Side-chain replacements in a minibinder against an Inhella DUF86 protein

The binder covered a surface of helices and connecting loops on a DUF86 domain-containing protein from Inhella. This surface had a largely nonpolar middle, bordered by charged and polar side chains. All structures and outcomes were computed, and every statement about binding rests on a prediction rather than a measurement.

Target sequence: MKGTPHSVDEVLRHMLEAADEIIAFVQGMDAKAFEADRKTRNAAVRSLEVIGEAARNLQRHHPEFVELHPNLPLRAAAGMRNALIHGYFEVDWPQVWTTVVRDIPALRRQVQALLVSRA

Starting binder, 89 residues: DDDDDDDEKKEEARTILFFAEFALAQYKKNIDKVSDDDLEDLKDIEEEMKKAMKSAGMDDDKFAKELLDEYKDFLDDLEIRLKEKRKKQ

The predicted pose of the binder on its target:
Amino acid sequence: MKGTPHSVDEVLRHMLEAADEIIAFVQGMDAKAFEADRKTRNAAVRSLEVIGEAARNLQRHHPEFVELHPNLPLRAAAGMRNALIHGYFEVDWPQVWTTVVRDIPALRRQVQALLVSRA
Amino acid sequence: DDDDDDDEKKEEARTILFFAEFALAQYKKNIDKVSDDDLEDLKDIEEEMKKAMKSAGMDDDKFAKELLDEYKDFLDDLEIRLKEKRKKQ
């Protein structure tokens, strides 16, 4: 496991699972509730970090896959993660909310479709 | 038939654009703390957006063009700021 990188499908499944976690965390919330709930918003950020790390893993270990999929948001998702974990940055919670409710479901659909097409 | 494939490619490219917009906004808000490594990450994101727009046929998309202009302007400003910091050391 540690001496051999995860397969593309394994990394995509980790990404899918993290997206599903985020969707479940915020179910039934609105933006105001999300911003006020430190436990939920921190959990969402941790799952966003998993997604960005999965994106970095694909770039590092599966460059052929990355080249074939220019519409998968790999560098952008890793950049989002880097901005969120930057120790000196203030987090823009309204923007995190938008990402969680608009962009994560879109990413999930894309990742699920890739997993299906590869099966 | 063909319309469905075009819509999926455009949705995927928009997802890239939205994540890229997020990253840019965070770095702009924290420009005084941005590093040379962050600059390289932003350049990689800019290239990814350009590739996605070309692949999806979105070179004329207004939002995408405006976001790329914002990236170009920010990256130019950031290079100047980081170069000036290095000269003071």

The binder's first helix ran along the target from Arg109 and Gln110, past Pro73 and Met80, to the loop around Phe89. Its second helix lay beside the target's Arg75 and Asn82. Each variant was made from the best design so far, called the parent, and compared with it.

The binder was first changed by p.Glu12Gln and p.Phe19Leu, and what followed was a predicted enhancement of binding. Both positions lay in the first helix. Gln12 rested against the target's Asn71 and Gln110 as the glutamate had, but without a charge. Phe19 had spanned the target's Pro73, Ala76, Met80, Thr99 and Asp103; the smaller leucine gave up Met80 and Thr99 and picked up Ala77. Leucine may have fitted the proline and alanine surface more comfortably, although the two replacements could not be separated. This variant became the parent.

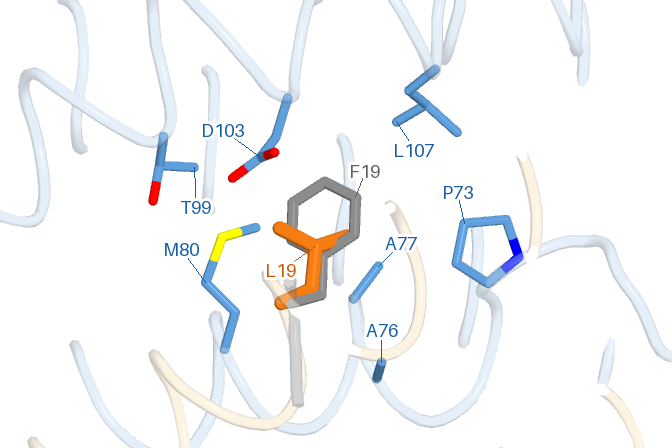
The binder's p.Phe19Leu replacement, old side chain in gray and new in orange, with target residues including Pro73, Ala76, Ala77 and Met80 in blue. Only one of the repeated predictions is pictured each time, with dashes for its possible hydrogen bonds; the text goes by what most predictions agree on, which may be fewer bonds.

Modeling suggested that, upon p.Phe22Tyr and p.Lys51Met, the binder lost much of its affinity. Phe22, in the first helix, had nestled among the target's Met80, Leu84, Gln95 and Val96. Tyrosine kept only Met80 and Gln95, perhaps because its hydroxyl was awkward in a mostly nonpolar site. Position 51, in the second helix, merely grazed the target before and after. Elsewhere the binder's Glu48 gained a salt bridge to the target's Arg75, and its Leu19 lost contact with Asp103. The parent was kept.

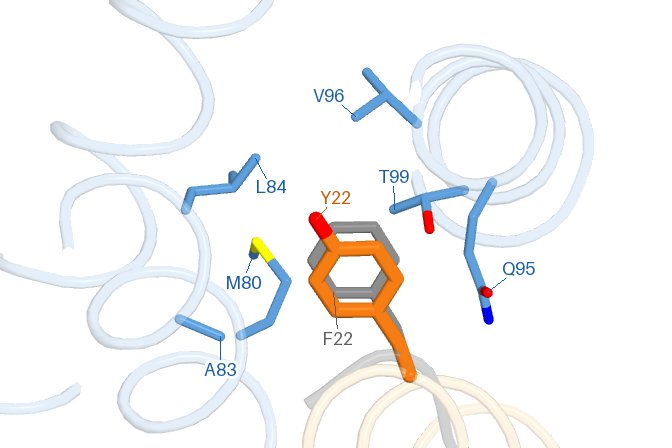
The binder's p.Phe22Tyr replacement near the target's Met80, Leu84, Gln95 and Val96.

Together, p.Ala25Asn, p.Lys33His and p.Ser55Tyr raised the predicted affinity. In the second helix, Ser55 had hydrogen bonded to the target's Asn71, whereas tyrosine lay against both Pro70 and Asn71. An aromatic ring can stack well on proline, which offered a possible but untested reason for the gain. Asn25 only brushed the target's Gln95, like the alanine before it. In the binder's loop, Lys33 had leaned on the target's Tyr88, while histidine found no lasting partner. All three replacements were carried forward.

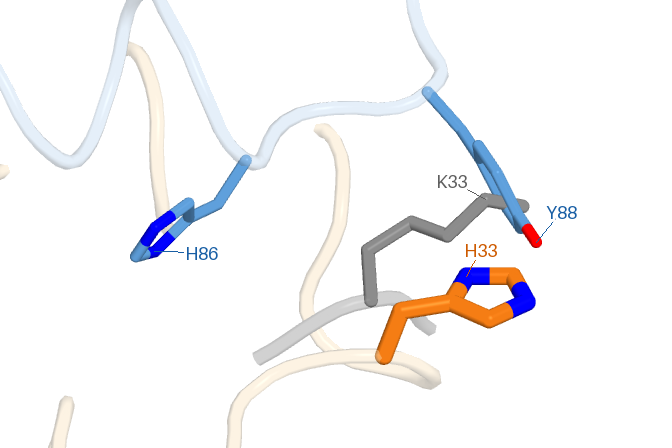
The binder's p.Lys33His replacement beside the target's His86 and Tyr88.

For predicted binding, the combination of p.Phe22Ile, p.Ile45Leu and p.Glu48Leu was severely detrimental. No reliable bound arrangement emerged, so only the old contacts could be read. Besides the Phe22 ring, the variant altered Ile45, which had rested on the target's Arg75 and Ala76, and Glu48, which had hydrogen bonded to the backbone of Leu74, Arg75 and Ala76. A carboxylate suits the exposed amide groups at the start of a helix, and a leucine side chain cannot accept such bonds. That loss was a plausible contributor. The variant was dropped.

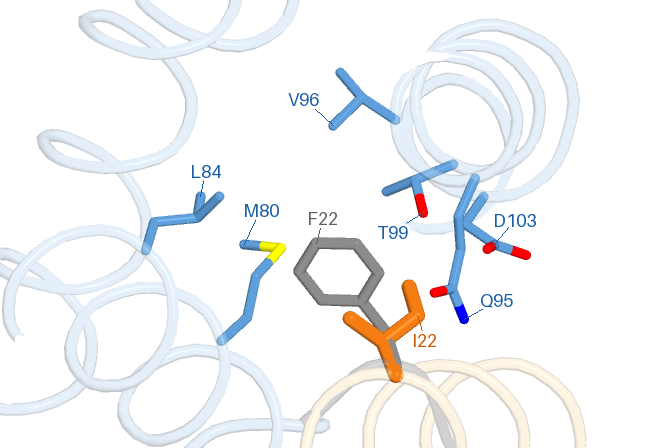
The binder's p.Phe22Ile replacement, with the variant laid onto the parent's pose, near the target's Met80, Leu84, Gln95 and Val96.

Introducing p.Ile16Val, p.Glu21Arg and p.Asp38Lys left computed binding essentially as it was. Ile16, in the first helix, had covered the target's Asn71, Leu72 and Pro73, and the shorter valine reached only Pro73. Glu21 had scarcely met the target, but Arg21 brought a positive charge close to the target's Arg102. Lys38, in the second helix, lay against the target's Asn82, where aspartate had only skimmed His86. These effects were either small or offset one another, and the parent stayed.

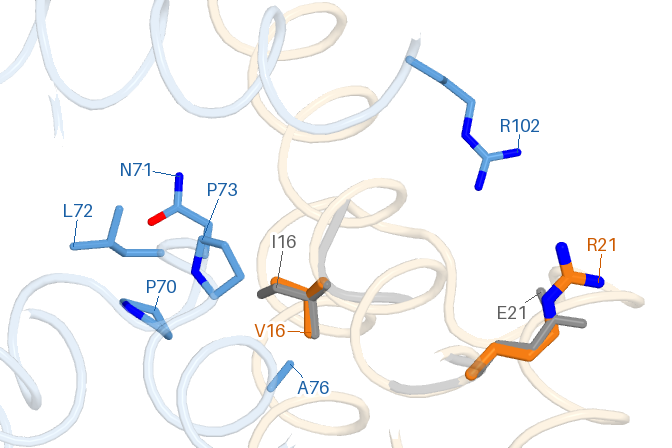
The binder's p.Ile16Val and p.Glu21Arg replacements with the target's Asn71, Leu72, Pro73 and Arg102.

The variant with p.Ala20Leu, p.Phe22His and p.Asp44Ile was set against the parent, and its predicted binding was far inferior. His22 hydrogen bonded to the target's Thr99 and still met Met80, Gln95 and Val96, but lost Leu84. Leu20 pressed on the target's Ala76, which alanine had hardly reached, and Ile44 stayed on Arg75 without aspartate's complementary charge. Meanwhile the binder's Ile45 lost Ala76, and its Glu48 lost Pro73 and the backbone bond to Leu74. Added bulk at position 20 may have nudged the second helix away, or the polar ring may have fitted poorly. Nothing was retained.

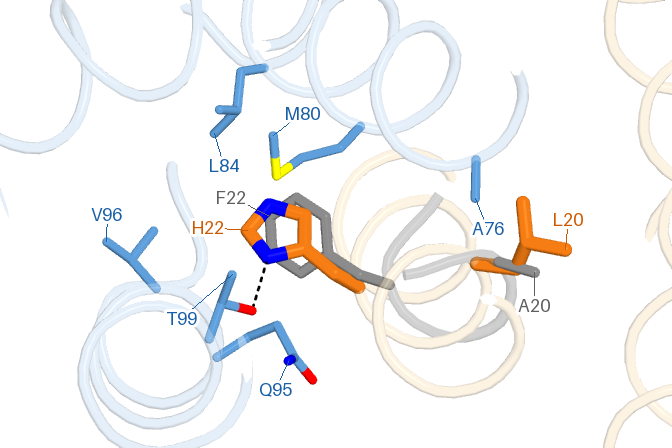
The binder's p.Phe22His and p.Ala20Leu replacements near the target's Ala76, Met80, Leu84 and Thr99.

The binder was next changed by p.Ile16Val and p.Asn25Tyr, with no net effect on predicted binding. Valine this time touched the target's Asn71 and Pro73 but again missed Leu72. Tyr25 remained at the fringe of the target's Gln95 despite its size. Both variants containing Val16 had now matched the parent, suggesting that a slightly smaller branched side chain was tolerated there. The parent was unchanged.

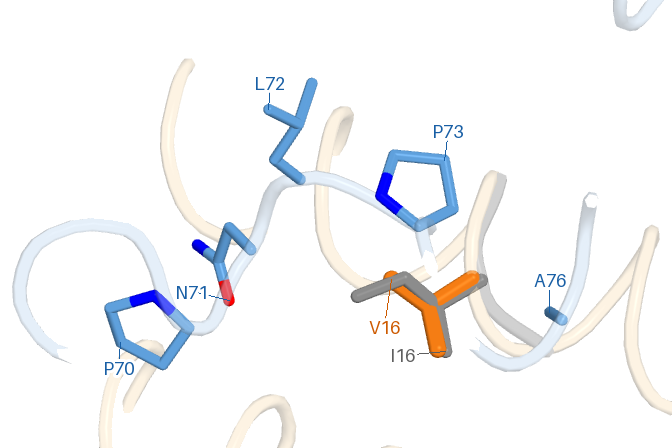
The binder's p.Ile16Val replacement beside the target's Asn71, Leu72 and Pro73.

Upon p.Phe22Gly, p.Tyr27Lys and p.Asp38Thr, the modeled binder lost a great deal of affinity. Glycine left the site of the Phe22 ring nearly empty, with only glancing contact to the target's Met80 and Gln95. Lys27 rested on the target's Ala83 as tyrosine had, and Thr38 gave up a marginal contact with His86. The binder's Phe18 also lost Asp103, and its Leu19 exchanged Ala77 for Asp103. Reduced nonpolar packing and glycine's low helix propensity were possible causes, though neither was tested alone. The variant was set aside.

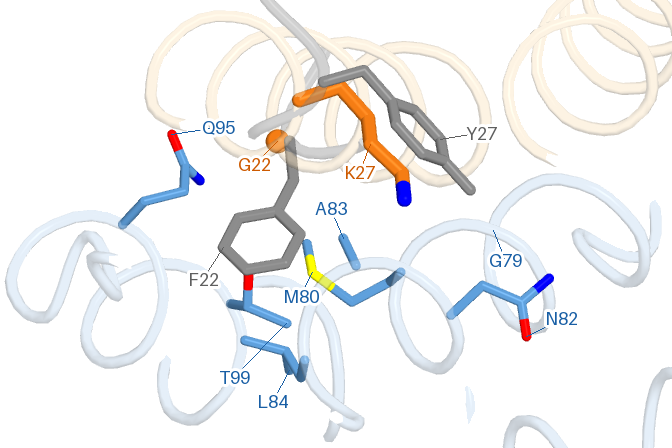
The binder's p.Phe22Gly and p.Tyr27Lys replacements near the target's Met80, Ala83, Leu84 and Gln95.

The pair p.Phe18Ile and p.Leu19Phe sharply lowered the predicted affinity. Phe18, in the first helix, had lain against the target's Arg102 and Asp103, and isoleucine kept only Asp103. An aromatic face can pair favorably with arginine in a way an aliphatic chain cannot. The restored Phe19 kept leucine's partners and extended to the target's Met80, Thr99, Ile104 and Leu107, so broader contact did not ensure a better result. The direction agreed with the earlier gain from Leu19, but neither comparison isolated that position. The parent stood.

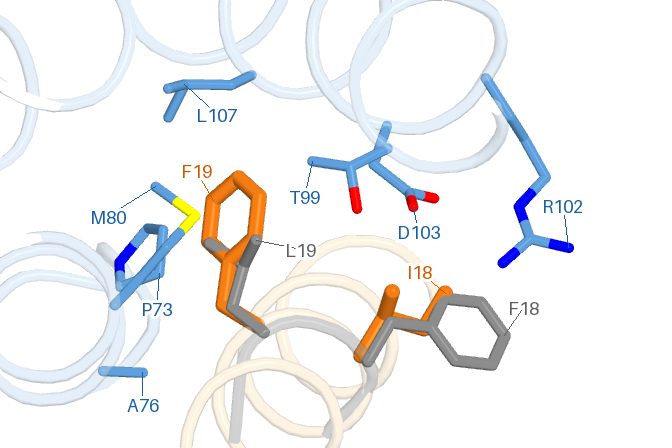
The binder's p.Leu19Phe and p.Phe18Ile replacements with the target's Pro73, Met80, Arg102 and Asp103.

For binding to the target, p.Phe22Glu, p.Ala23Gly and p.Tyr27Val were predicted to be strongly detrimental. Glu22 abandoned the target's Met80, Leu84 and Val96 for hydrogen bonds to Gln95 and Thr99 and a salt bridge to Arg102, which also put it near the like charge of Asp103. Gly23 and Val27 only grazed the target's Ala83, on which Tyr27 had rested. The new polar bonds apparently did not make up for the packing lost along this stretch of helix. These replacements were discarded.

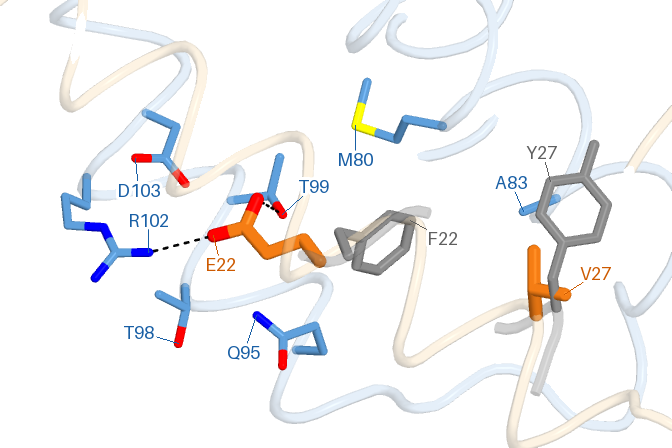
The binder's p.Phe22Glu and p.Tyr27Val replacements near the target's Ala83, Gln95, Thr99, Arg102 and Asp103.

Introducing p.Asn30Val, p.Asp37Gln and p.Asp41Asn strengthened computed binding. At the end of the first helix, Val30 kept asparagine's contact with the target's Gly87 and added Phe89, a natural partner for a nonpolar side chain. Position 37 had no stable contact in either form, and Asn41 lost the hydrogen bond that aspartate had made to the target's Asn82. The binder's Tyr27 now reached Asn82, and its Lys29 formed a salt bridge with Glu90. A closer fit to this loop may have explained the gain, as might the removal of two charges from a very acidic binder. This variant became the parent.

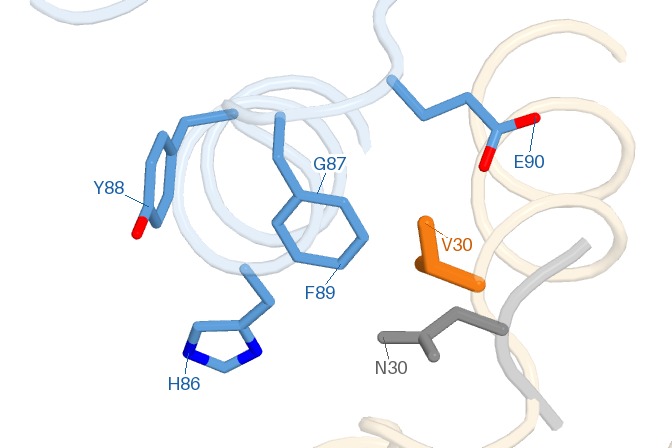
The binder's p.Asn30Val replacement beside the target's loop at Gly87, Tyr88 and Phe89.

Set against this parent, the variant with p.Asp3Glu, p.Leu19Met and p.Phe22Gly was about equal in predicted binding. Position 3 stayed clear of the target. Met19 kept the target's Pro73 and Ala77 and traded Ala76 for Asp103. Gly22 again did little more than brush Met80 and Gln95, while the binder's Gln26 gained contact with Leu84 and its Phe18 lost Asp103. The contacts did not clearly explain why removing the ring was tolerated here, but the result indicated that Phe22 was not indispensable in every setting. The parent was retained.

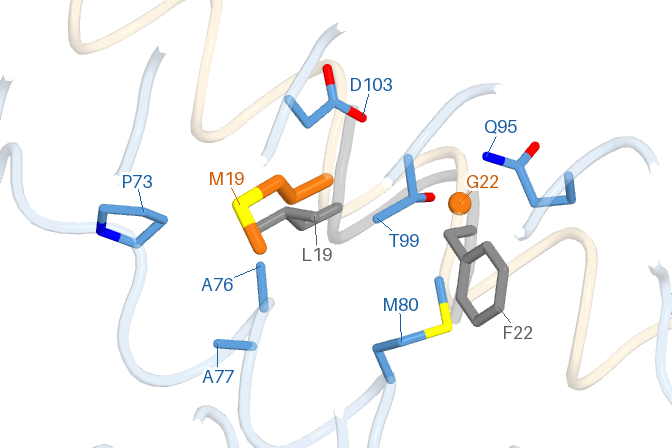
The binder's p.Leu19Met and p.Phe22Gly replacements near the target's Pro73, Ala77, Met80 and Gln95.

The binder was then changed by p.Leu19Thr, p.Glu48Lys and p.Ala52Val, and a severe impairment of binding was predicted. The complex could not be modeled with confidence. Threonine offered a shorter, more polar side chain where Leu19 had covered the target's Pro73, Ala76 and Ala77. Lysine could not accept the backbone hydrogen bonds of Glu48 and would bring positive charge toward the target's Arg75. Valine added bulk in the second helix, where Ala52 had just reached the target's Pro70. Any of these could have contributed, and none was kept.

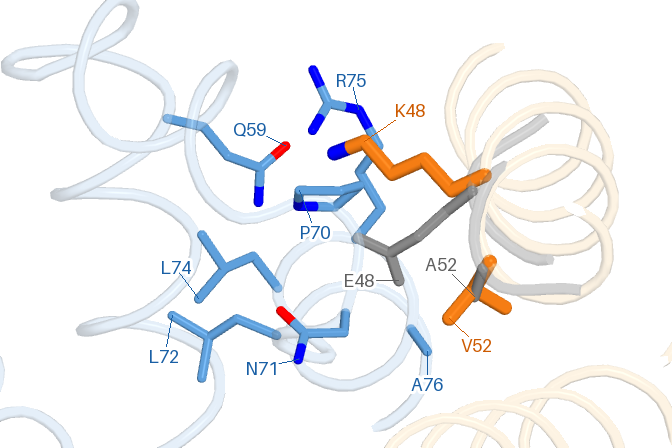
The binder's p.Glu48Lys and p.Ala52Val replacements, with the variant laid onto the parent's pose, near the target's Pro70, Leu74, Arg75 and Ala76.

Modeling suggested a large loss of affinity upon p.Gln12Ile, p.Leu19Ala and p.Ala52Val. Again there was no dependable pose. Isoleucine could not supply the hydrogen bond that Gln12 made to the target's Asn71 in the parent, and alanine was probably too short to cover leucine's patch. This variant and the previous one both shortened residue 19 and both carried Val52, so those explanations remained entangled. The parent stayed.

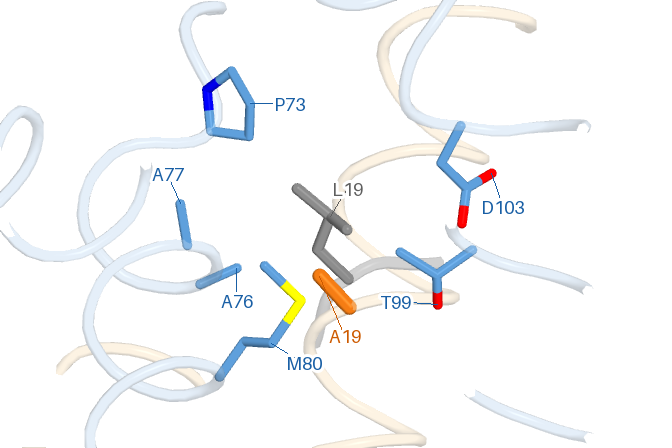
The binder's p.Leu19Ala replacement near the target's Pro73, Ala76 and Ala77.

Together, p.Ile16His and p.Phe22Tyr greatly lowered the predicted affinity. His16 kept isoleucine's partners and added a hydrogen bond to the backbone of the target's Asn71. Tyr22 this time kept all of phenylalanine's partners, so lost ring contacts could not be a general explanation for tyrosine's poor showing. Farther along, the binder's Asn25 and Gln26 lost hydrogen bonds to Gln95 and the Asp92 backbone, although Lys29 and Glu48 gained salt bridges to Asp92 and Arg75. The cost of burying polar groups was a possible cause. The variant was dropped.

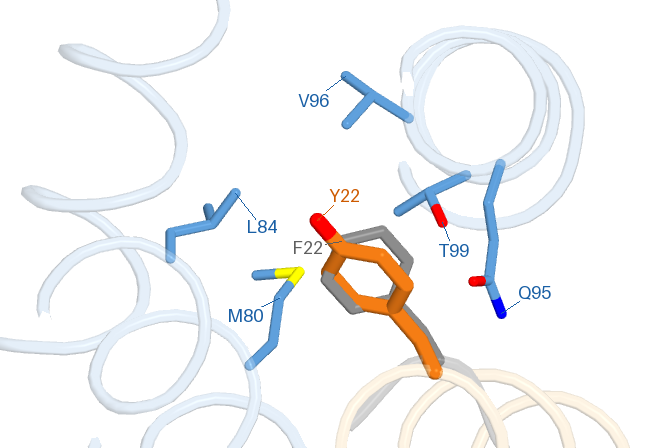
The binder's p.Phe22Tyr replacement among the target's Met80, Leu84, Gln95 and Val96.

For predicted binding, p.Ile16Trp, p.Ala23Phe and p.Lys29His were highly detrimental. Trp16 left the target's Asn71, extended to Leu74, Ala77 and Leu107, and hydrogen bonded to Gln110. Phe23 spread from the target's Gly79 onto Met80 and Ala83. His29 replaced lysine's salt bridge to the target's Glu90 with a bond to its backbone. The binder's Gln12 lost its packing against Asn71, and Leu19 lost Pro73 and Ala76, suggesting that the large rings had displaced their neighbors. The parent was kept.

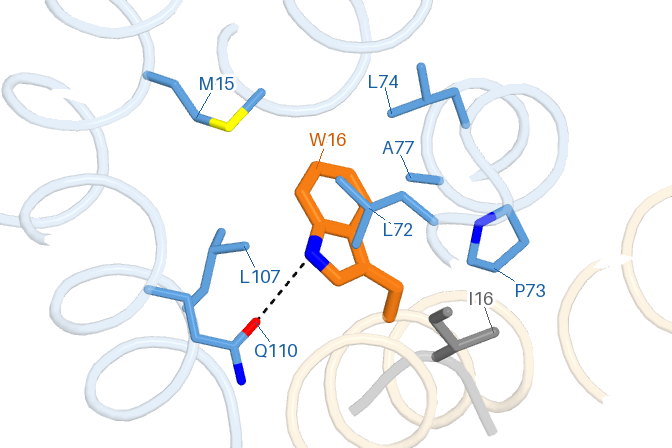
The binder's p.Ile16Trp replacement near the target's Leu72, Pro73, Leu107 and Gln110.

Introducing p.Phe18Gln, p.Phe22Tyr and p.Ala23Ile weakened computed binding. Gln18 stayed against the target's Arg102 and hydrogen bonded to Asp103, but offered no aromatic face. Tyr22 lacked contact with Leu84 and Val96, and Ile23 reached Ala76 and Met80 as well as Gly79. The binder's Ile16 and Leu19 lost Leu72 and Ala77 respectively, and Asn25 lost its bond to Gln95, which may have reflected a shift of the helix. The parent remained in place.

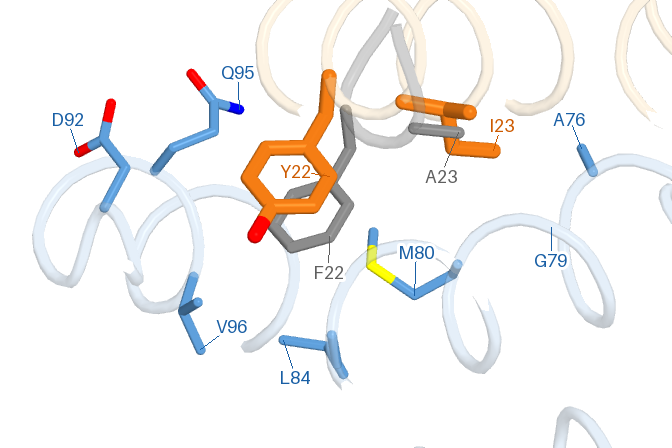
The binder's p.Phe22Tyr and p.Ala23Ile replacements near the target's Ala76, Gly79, Met80 and Gln95.

The best design overall carried p.Glu12Gln, p.Phe19Leu, p.Ala25Asn, p.Asn30Val, p.Lys33His, p.Asp37Gln, p.Asp41Asn and p.Ser55Tyr. Its interface was modeled with confidence, and its predicted binding was far better than that of the starting binder.

Final binder: DDDDDDDEKKEQARTILFLAEFALNQYKKVIDHVSDQDLENLKDIEEEMKKAMKYAGMDDDKFAKELLDEYKDFLDDLEIRLKEKRKKQ

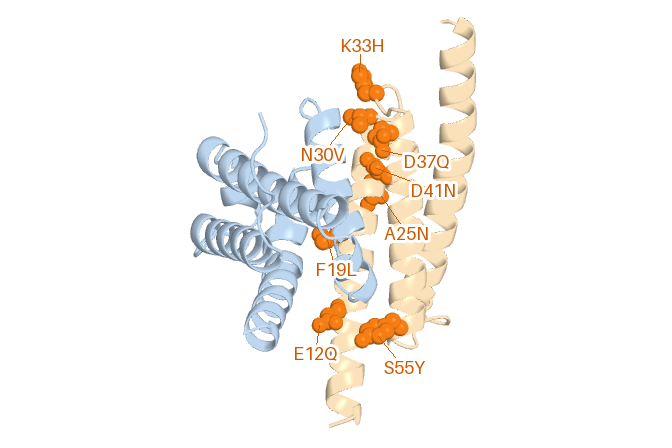
The whole final complex, with the target in pale blue, the binder in pale orange and the side chains that differ from the start as orange spheres.

Because replacements always came in groups, the preferences of this target were inferred from recurring patterns. The predictions favored a first helix with medium-sized nonpolar side chains over the target's Pro73 patch: isoleucine or valine at binder position 16, and leucine or perhaps methionine at 19. They favored Phe18 against the target's Arg102, a small Ala23 over Gly79, and Phe22 at Met80, Leu84 and Val96, although one glycine variant matched its parent. On the second helix, they favored keeping Glu48 against the target's backbone from Leu74 to Ala76, with Ile45 alongside.

At the edges, the best-predicted design placed Glu11 at the target's Arg109, Gln12 at Asn71, Asn25 at Gln95, Gln26 and Lys29 at the loop bearing Glu90, Tyr27 on Ala83, Val30 on Phe89 and Tyr55 on Pro70. The predictions disfavored variants with rings at binder position 16, bulk at 20, 23 or 52, short side chains at 19, polar or charged groups at 22, or no carboxylate at 48. Additional contacts and hydrogen bonds often accompanied worse predicted binding, and a close fit that left neighboring side chains in place appeared to matter more.